Side-chain preferences of a minibinder against an Acetobacter phage-associated protein

A tryptophan, set in a helix beside a histidine and a tyrosine, marked the site studied on the target, a phage-associated protein from Acetobacter. Small and nonpolar residues surrounded these rings, and lysines lined the margins. Structures and effects were all judged by computation, with nothing measured in the laboratory.

The target sequence was: MSSPSLRYDPRAVANLILDMFMHYHEDSPIDKAKLQSLLFLVNARHLSLYKGHSPLKGAFESTPQGPIQPSVAKSFSNTIGYIYTYRARGISLASGSQYDLDLPSDEKLNDVIRQVLCHAGALSQKQLQAMICAAGGPWHYTICKIIKGEGVTTHIRDDVIEKLYSKMIISLIADE

The starting 64-residue minibinder was: MNEKLKKDLEKIAAKYFPDKKMQELSLYGAFDEAEFYEERGVSPKTIRKEFDKIMKEFNKELNK

Co-folded model of the target and the binder:
């Protein structure tokens, strides 16, 4: 009997991405924009591999600069330049105190992150943005719906991401 | 990037979308992707053909 797929706090997944990025690309910088791009690619790859199951709680929002996960953006809002040792922390509703987030312990998610970092981790933010915002892709679809007045939300829906993943023309994560 | 290819991609976007904002969005990453394929030896003819196919399928999906 297989376990149901877990959906994780996107801040915890972002922290895991940062830890693994530092391991695989130790001399490369990563800023908030690149973190968001890698997080989006992790979500998209996971949806593609695991029958439309997202590893993340919540949704990405469309912006002119590309998809943004709002809780990750808020957690890193005070970061200037590159991210080094800072990691997102939780906030207790009862006390307002910050606490360390547990990293996901999930081999499927780890494998997806490894694939994304292997194929895309060394790309510039310009290259990542072009891939994620590719013609015919999920960001393009969502923004076009908003412009047409047919979008009720700025969310980039997971079913749209899954359906249009193959239209991200620079498919550096897919088999070569 | 080949300037003829750039104009051809712009013509394809205009073929499917009369709205200039939608044309610009369709082209947002397309020039960088075309450069990516040119660097890997893909002909401009093939790039135009694939972009037209993508835009046709996208326009169909968008209007569902």
């Amino acid at each position: 009997m297989s376990s149901p797929s877990l959906r994780y706090d996107p801040r915890a997944v972002a922290n895991l991405i940062l830890d693994m990025f530092m391991h695989y690309h130790e001399d490369s910088p990563i800023d908030k924009a690149k973190l968001q791009s890698l997080l989006f690619l992790v979500n998209a790859r996971h949806l593609s591999l695991y029958k439309g199951h997202s590893p993340l709680k919540g949704a990405f929002e469309s912006t002119p600069q590309g998809p943004i996960q709002p809780s990750v953006a808020k957690s890193f809002s005070n970061t200037i330049g590159y991210i080094y040792t800072y990691r997102a922390r939780g906030i207790s509703l009862a006390s307002g105190s910050q606490y360390d987030l547990d990293l996901p312990s999930d081999e499927k998610l780890n494998d997806v992150i490894r694939q994304v970092l292997c194929h895309a981790g060394a790309l510039s933010q310009k290259q990542l943005q072009a891939m994620i915002c590719a013609a015919g892709g999920p960001w393009h679809y969502t923004i076009c719906k908003i412009i047409k007045g047919e979008g009720v939300t700025t969310h980039i829906r997971d079913d749209v991401i899954e359906k249009l993943y193959s239209k991200m023309i620079i498919s550096l994560i897919a088999d070569e | 990037m080949n300037e003829k290819l750039k104009k051809d991609l712009e013509k394809i976007a205009a073929k499917y979308f009369p709205d200039k904002k939608m044309q610009e969005l369709s082209l947002y990453g397309a020039f960088d992707e075309a450069e990516f394929y040119e660097e890997r030896g893909v002909s401009p003819k093939t790039i135009r053909k694939e972009f037209d196919k993508i835009m046709k399928e996208f326009n169909k999906e968008l209007n569902k």

The binder met the target with its second and third helices. Each variant carried one or two binder mutations and was compared with the baseline, the best design at that point. Mutations were carried forward only when they improved on it.

In the L62V variant, the binder's predicted hold on the target was weaker. L62, in the third helix, had nestled among target Y141, C144, K145 and K148, with a backbone hydrogen bond to K145. No reliable pose emerged, but the shorter, β-branched valine probably fitted this hollow less well.

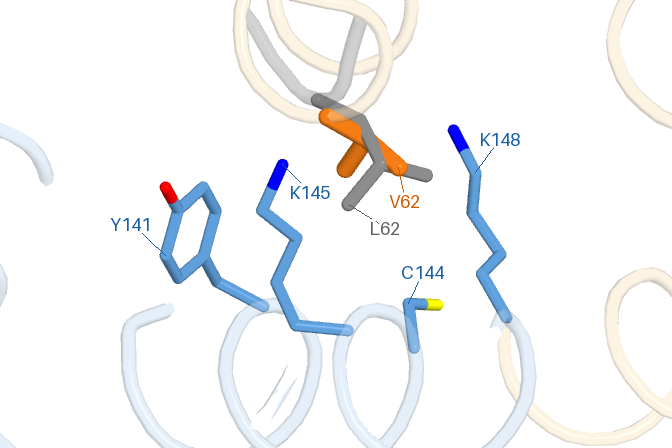
L62V is shown with the old side chain in gray, the new in orange, and target Y141, C144, K145 and K148 in blue. Dashes in these pictures mark polar contacts in a single prediction; some don't hold up in repeat predictions, and the text doesn't count them.

The change to M22W and L62M had the predicted effect of loosening the hold. M22, in the second helix, had rested against target C144 and K148, which binder L62 also touched. Tryptophan may have crowded this shared patch, although the binder's placement was uncertain and neither mutation was isolated.

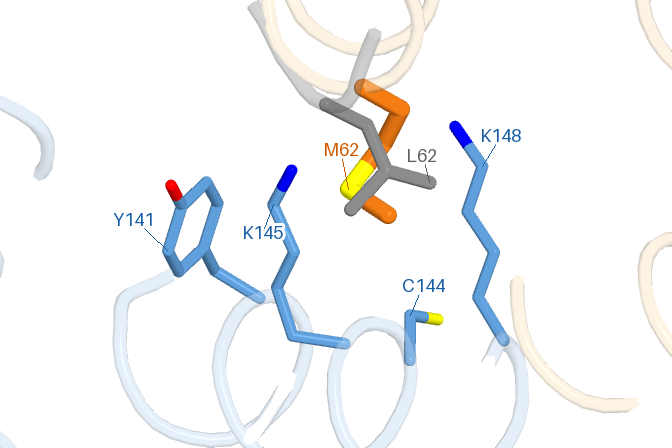
L62M is shown with target Y141, C144, K145 and K148.

When E33Q was introduced, the modelled complex was tighter. In the second helix, E33 had lain against target A134 and I169, whereas glutamine kept only A134. The contacts did not explain the gain, though removing a charge beside nonpolar residues may have eased burial. This variant became the baseline.

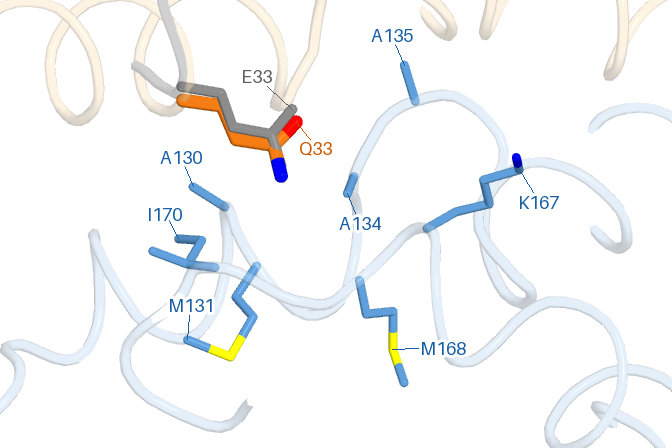
E33Q appears near target A130, M131, A134 and A135.

In the L25A and F58Y variant, the computed hold was far weaker. L25, in the second helix, had covered target W139, I143 and I147, while F58, in the third, had met G136, H140, Y141 and C144. Two nonpolar contacts were altered together, and no dependable structure showed which mattered.

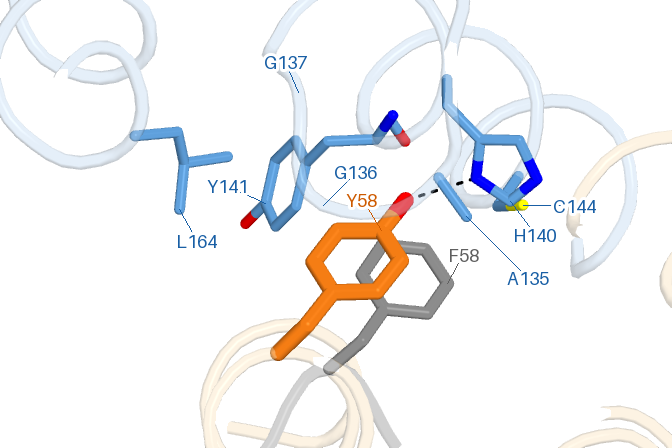
F58Y is drawn among target G136, H140, Y141 and C144.

Combining M22Q with I54L was predicted to loosen the hold greatly. M22 had contacted target C144 and K148, and I54, in the third helix, had leaned on target A135. Added polarity at one position or altered branching at the other could have been responsible, but the complex could not be modelled with confidence.

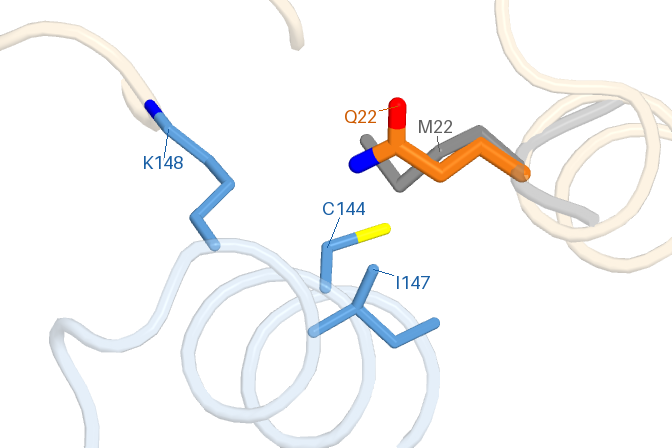
M22Q is shown beside target C144, I147 and K148.

When Q33M and K64L were introduced, the predicted complex was weaker. Methionine exchanged glutamine's contact with target A134 for A130 and M131. At the binder's C-terminus, leucine removed a positive charge near target K163 but only grazed K145. Any relief of repulsion was apparently outweighed, though the two effects could not be separated.

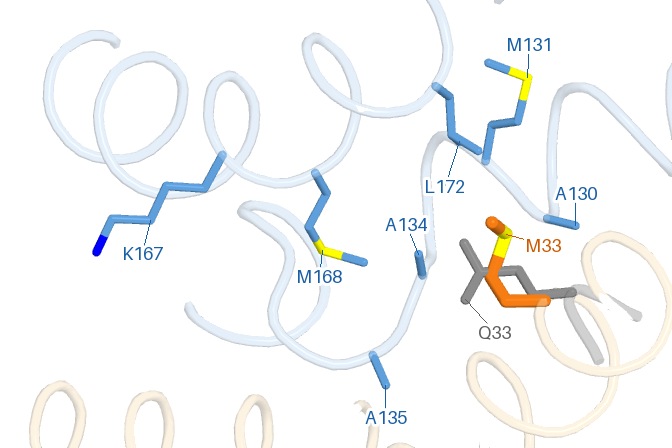
Q33M appears with target A130, M131 and A134.

In the Y28I and F51M variant, the expected hold was weaker. Y28, in the second helix, had hydrogen-bonded to target Q129 and lain against Q129, C133 and W139, whereas isoleucine made no lasting contact. In the third helix, methionine only brushed target A135, where F51 had rested. Either loss could have outweighed the new contacts of binder S26 with target H140 and binder Q33 with the A135 backbone.

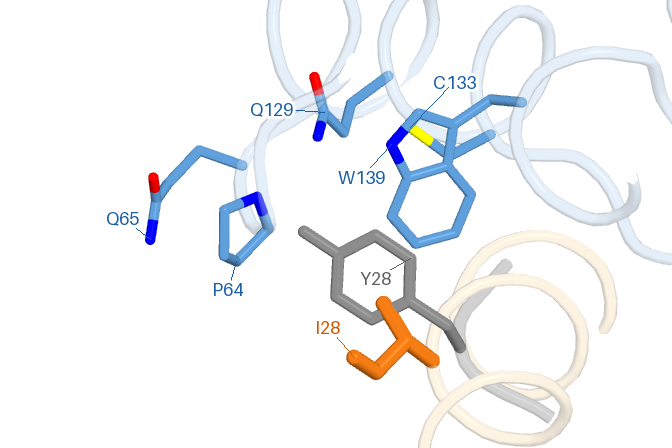
Y28I is shown with target Q129, C133 and W139.

Pairing D32P with L62V gave a much looser predicted hold. D32, in the second helix, had formed a salt bridge with target K126 and touched A130. No trustworthy pose was obtained. Valine at position 62 had already been unfavorable alone, and proline, which lacks a backbone amide hydrogen, may also have disrupted the second helix.

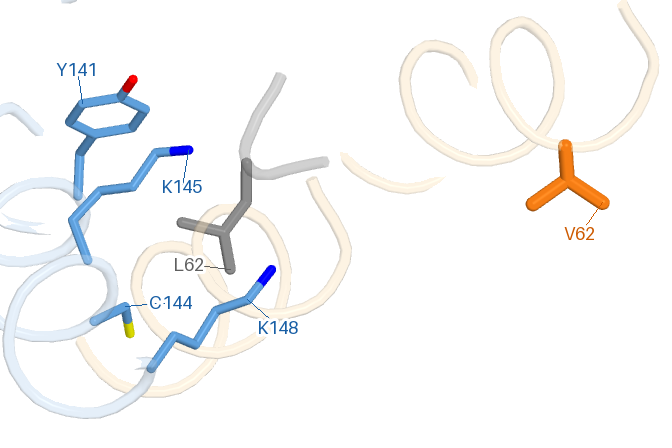
L62V, with the variant laid onto the earlier design's pose, is shown against target Y141, C144, K145 and K148.

When L62F was introduced, the computed complex was weaker. Phenylalanine retained leucine's partners, and binder L25 gained target C144. However, binder E61 lost its contact with target Y141, and binder N63 its hydrogen bond to K148. The larger ring may have displaced the helix end, suggesting that this hollow selected for shape as well as hydrophobicity.

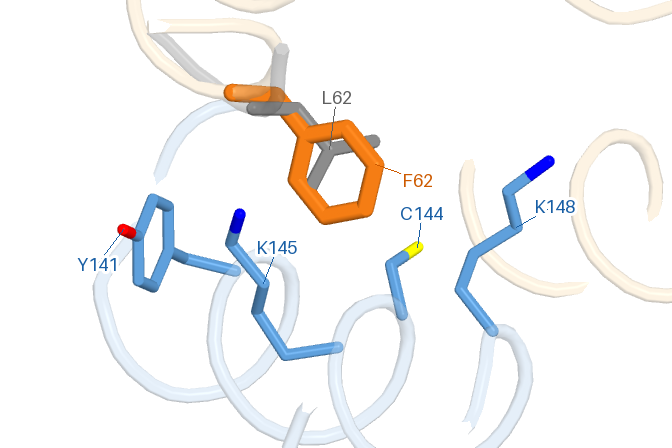
L62F is drawn among target Y141, C144, K145 and K148.

In the E57P variant, the modelled hold was weaker. E57, in the third helix, had formed a salt bridge with target K167, while proline found no stable partner. Binder L25 shifted from target I147 toward H140 and C144, and binder Y28 and E61 lost C133 and Y141, respectively. Such scattered changes suggested helix distortion in addition to the missing charge pair.

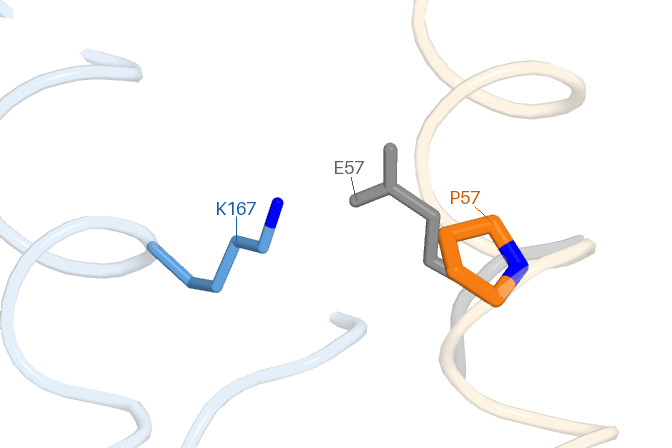
E57P appears beside target K167.

The change to K21L and L25A had the predicted effect of tightening the hold. In the second helix, leucine kept lysine's contact with target I147, offering it a wholly nonpolar partner. Alanine only skimmed the surface around target W139 and I143, while binder M22 gained I147, perhaps because the helix could settle differently. Neither mutation could be credited alone, and both entered the baseline. The tolerance of alanine here cast suspicion on F58Y in their earlier pairing.

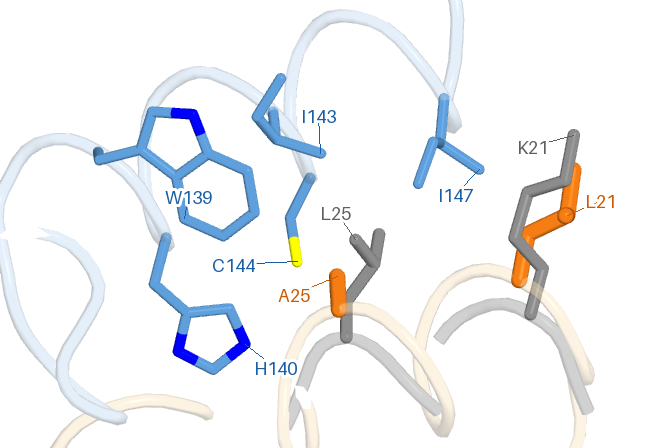
L25A and K21L are shown with target W139, H140, I143, C144 and I147.

When D32L was introduced, the predicted complex was far tighter. Leucine gave up the salt bridge with target K126 and lay across K126, Q129 and A130. The alanine methyl group and the aliphatic stems of lysine and glutamine apparently suited a nonpolar partner better than a carboxylate. Binder Y28 ceased packing against Q129, but binder F36 reached target L123, and binder Q33 and E39 gained hydrogen bonds to the A135 backbone and Q127, respectively. D32L joined the baseline.

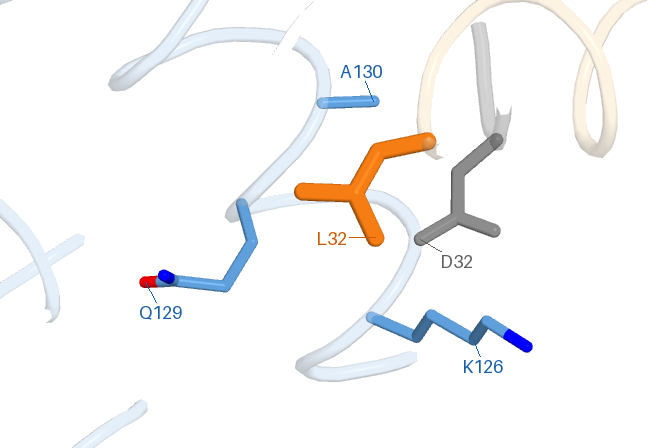
D32L is drawn against target K126, Q129 and A130.

In the K64W variant, the expected hold was essentially unchanged. Tryptophan removed the terminal side chain's charge near target K163 but made only glancing contact with Y141. Binder F36 and E61 lost target L123 and Y141, respectively, possibly cancelling any benefit, and K64 was retained.

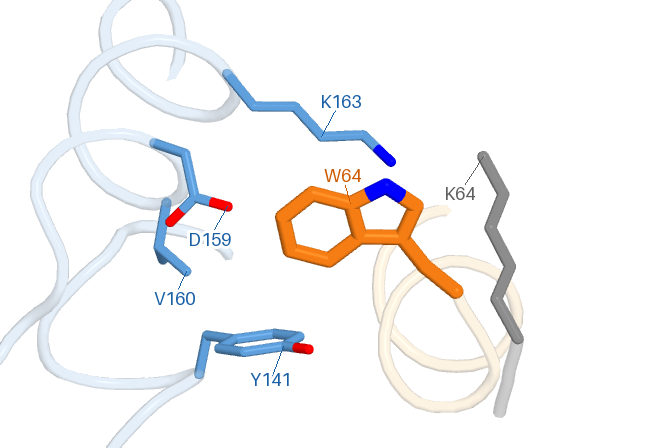
K64W appears near target Y141, D159, V160 and K163.

Combining Y28H with I54T left the predicted hold neither appreciably tighter nor looser. Histidine lost the hydrogen bond to target Q129 but stayed against C133 and W139, while threonine lightly touched A135 and G136. Set beside the earlier isoleucine variant, this suggested that a ring mattered more than the hydrogen bond at position 28. Neither mutation was kept.

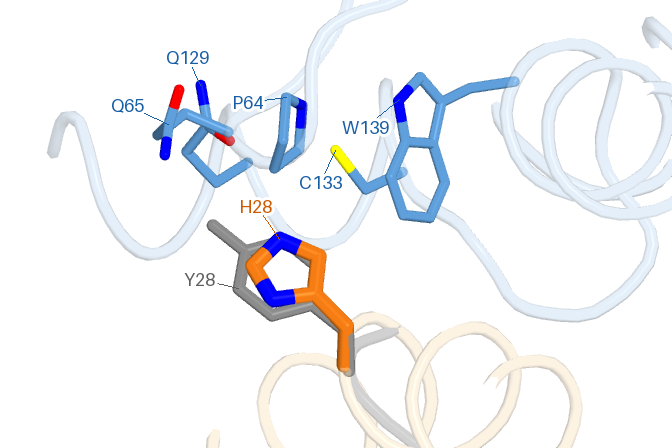
Y28H is shown with target Q129, C133 and W139.

When F36M and F58Y were introduced, the modelled complex was far weaker. In the second helix, methionine kept target Q127 but traded L123 and I170 for A130. Tyrosine hydrogen-bonded to the backbone of target H140 and Y141 but lost C144, and binder E39 and E61 lost Q127 and Y141, respectively. A hydroxyl at position 58 may have been costly to accommodate, since both variants bearing it fared very poorly, although neither isolated it.

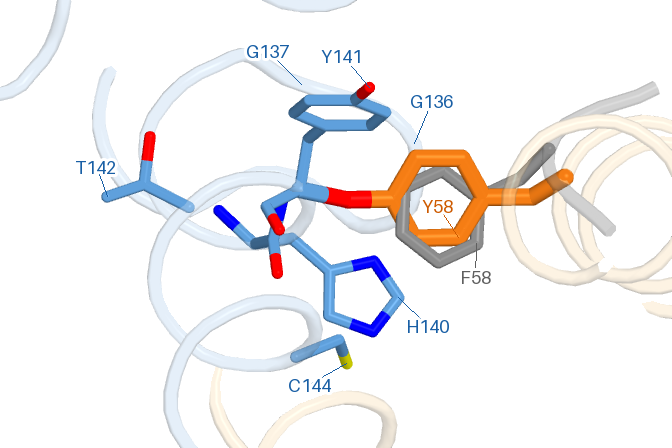
F58Y is drawn with target G136, H140, Y141 and C144.

Pairing G29W with L62Q was computed to loosen the hold greatly. G29, in the second helix, had just reached target C133 and A135, probably leaving little room for an indole. Glutamine put a polar amide where leucine had met Y141 and C144. Both explanations remained tentative because the binder could not be placed reliably.

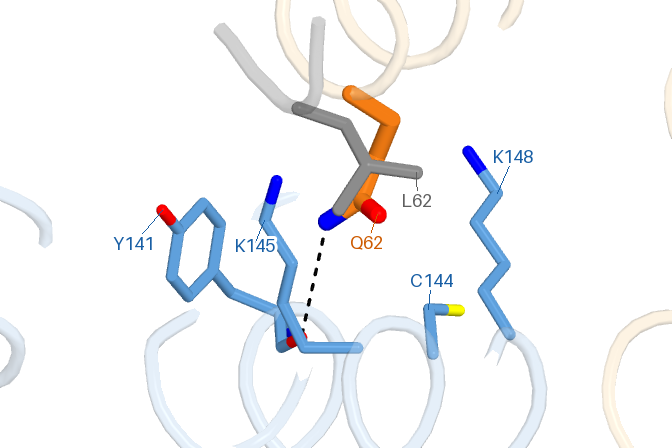
L62Q appears among target Y141, C144, K145 and K148.

In the R40K variant, the predicted hold was about the same. Both residues, late in the second helix, rested on target L172, presumably through their similar aliphatic stems. Binder F36 lost target L123 at no evident cost, and the baseline stood.

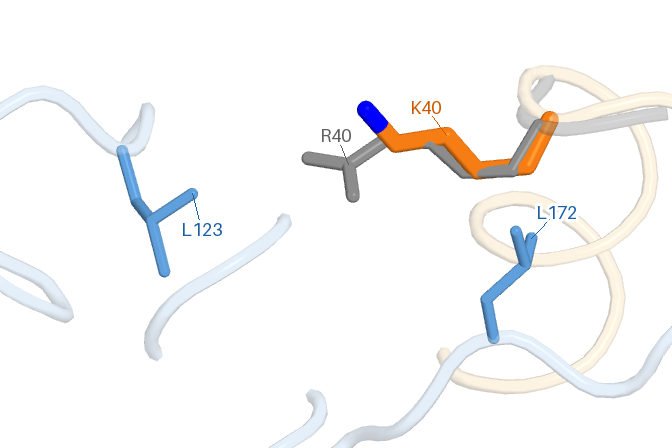
R40K is shown near target L123 and L172.

The change to E61M had no clear effect on the computed hold. In the third helix, methionine kept target Y141 and K163 and added L164, but surrendered the salt bridge to K163. Nonpolar contact seemed to compensate for the charge pair, and the mutation was not adopted.

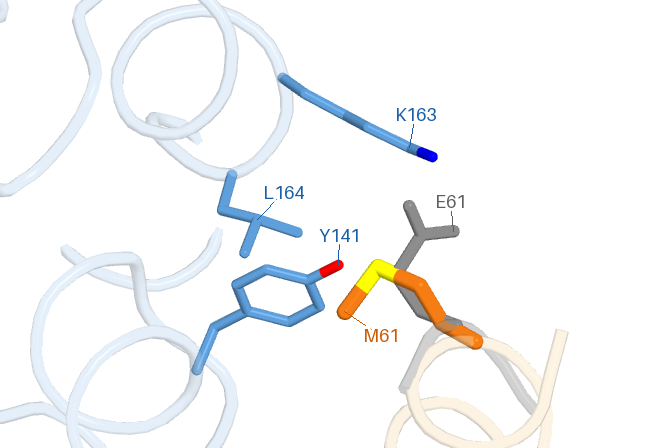
E61M is drawn beside target Y141, K163 and L164.

When L21I and I54V were introduced, the predicted complex was scarcely different. Isoleucine preserved the contact with target I147, while the shorter valine eased away from A135, only brushing it and G136. Both positions appeared to tolerate conservative replacement, and the baseline was retained.

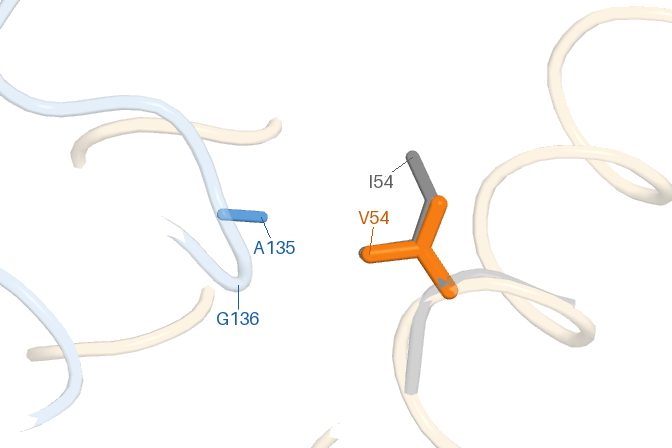
I54V appears with target A135 and G136.

The best design overall carried K21L, L25A, D32L and E33Q. Its interface was modelled with confidence, and its predicted hold was far stronger than that of the starting binder.

Its sequence was: MNEKLKKDLEKIAAKYFPDKLMQEASLYGAFLQAEFYEERGVSPKTIRKEFDKIMKEFNKELNK

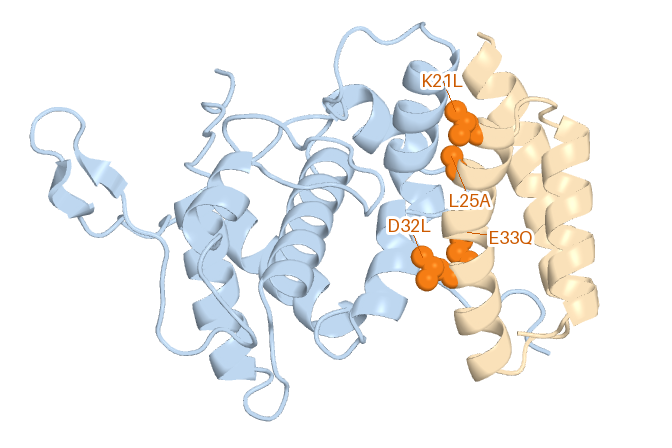
The whole final complex is shown with the target in pale blue, the binder in pale orange, and side chains that differ from the start as orange spheres.

Taken together, the predictions favored well-fitted nonpolar side chains on both contacting helices. On the binder's second helix, the clearest preferences were leucine at position 32, against target K126, Q129 and A130, and neutral glutamine over glutamate at 33, beside A134 and A135. Paired mutations gave more tentative support to an aliphatic residue at 21 against target I147 together with alanine at 25, and to a ring at 28 against C133 and W139. They likewise argued for keeping binder M22, G29 and F36.

On the third helix, the predictions favored leucine at 62 and, less certainly, phenylalanine at 58, both against target Y141 and C144. Glutamate at 57 paired with target K167, although it was compared only with proline. Binder positions 40, 54, 61 and 64 each accepted some substitution without gain. The changes to avoid, on the computed evidence, were proline within either helix, any of the tested replacements for L62, and probably a hydroxyl at 58 or a bulky side chain at 29.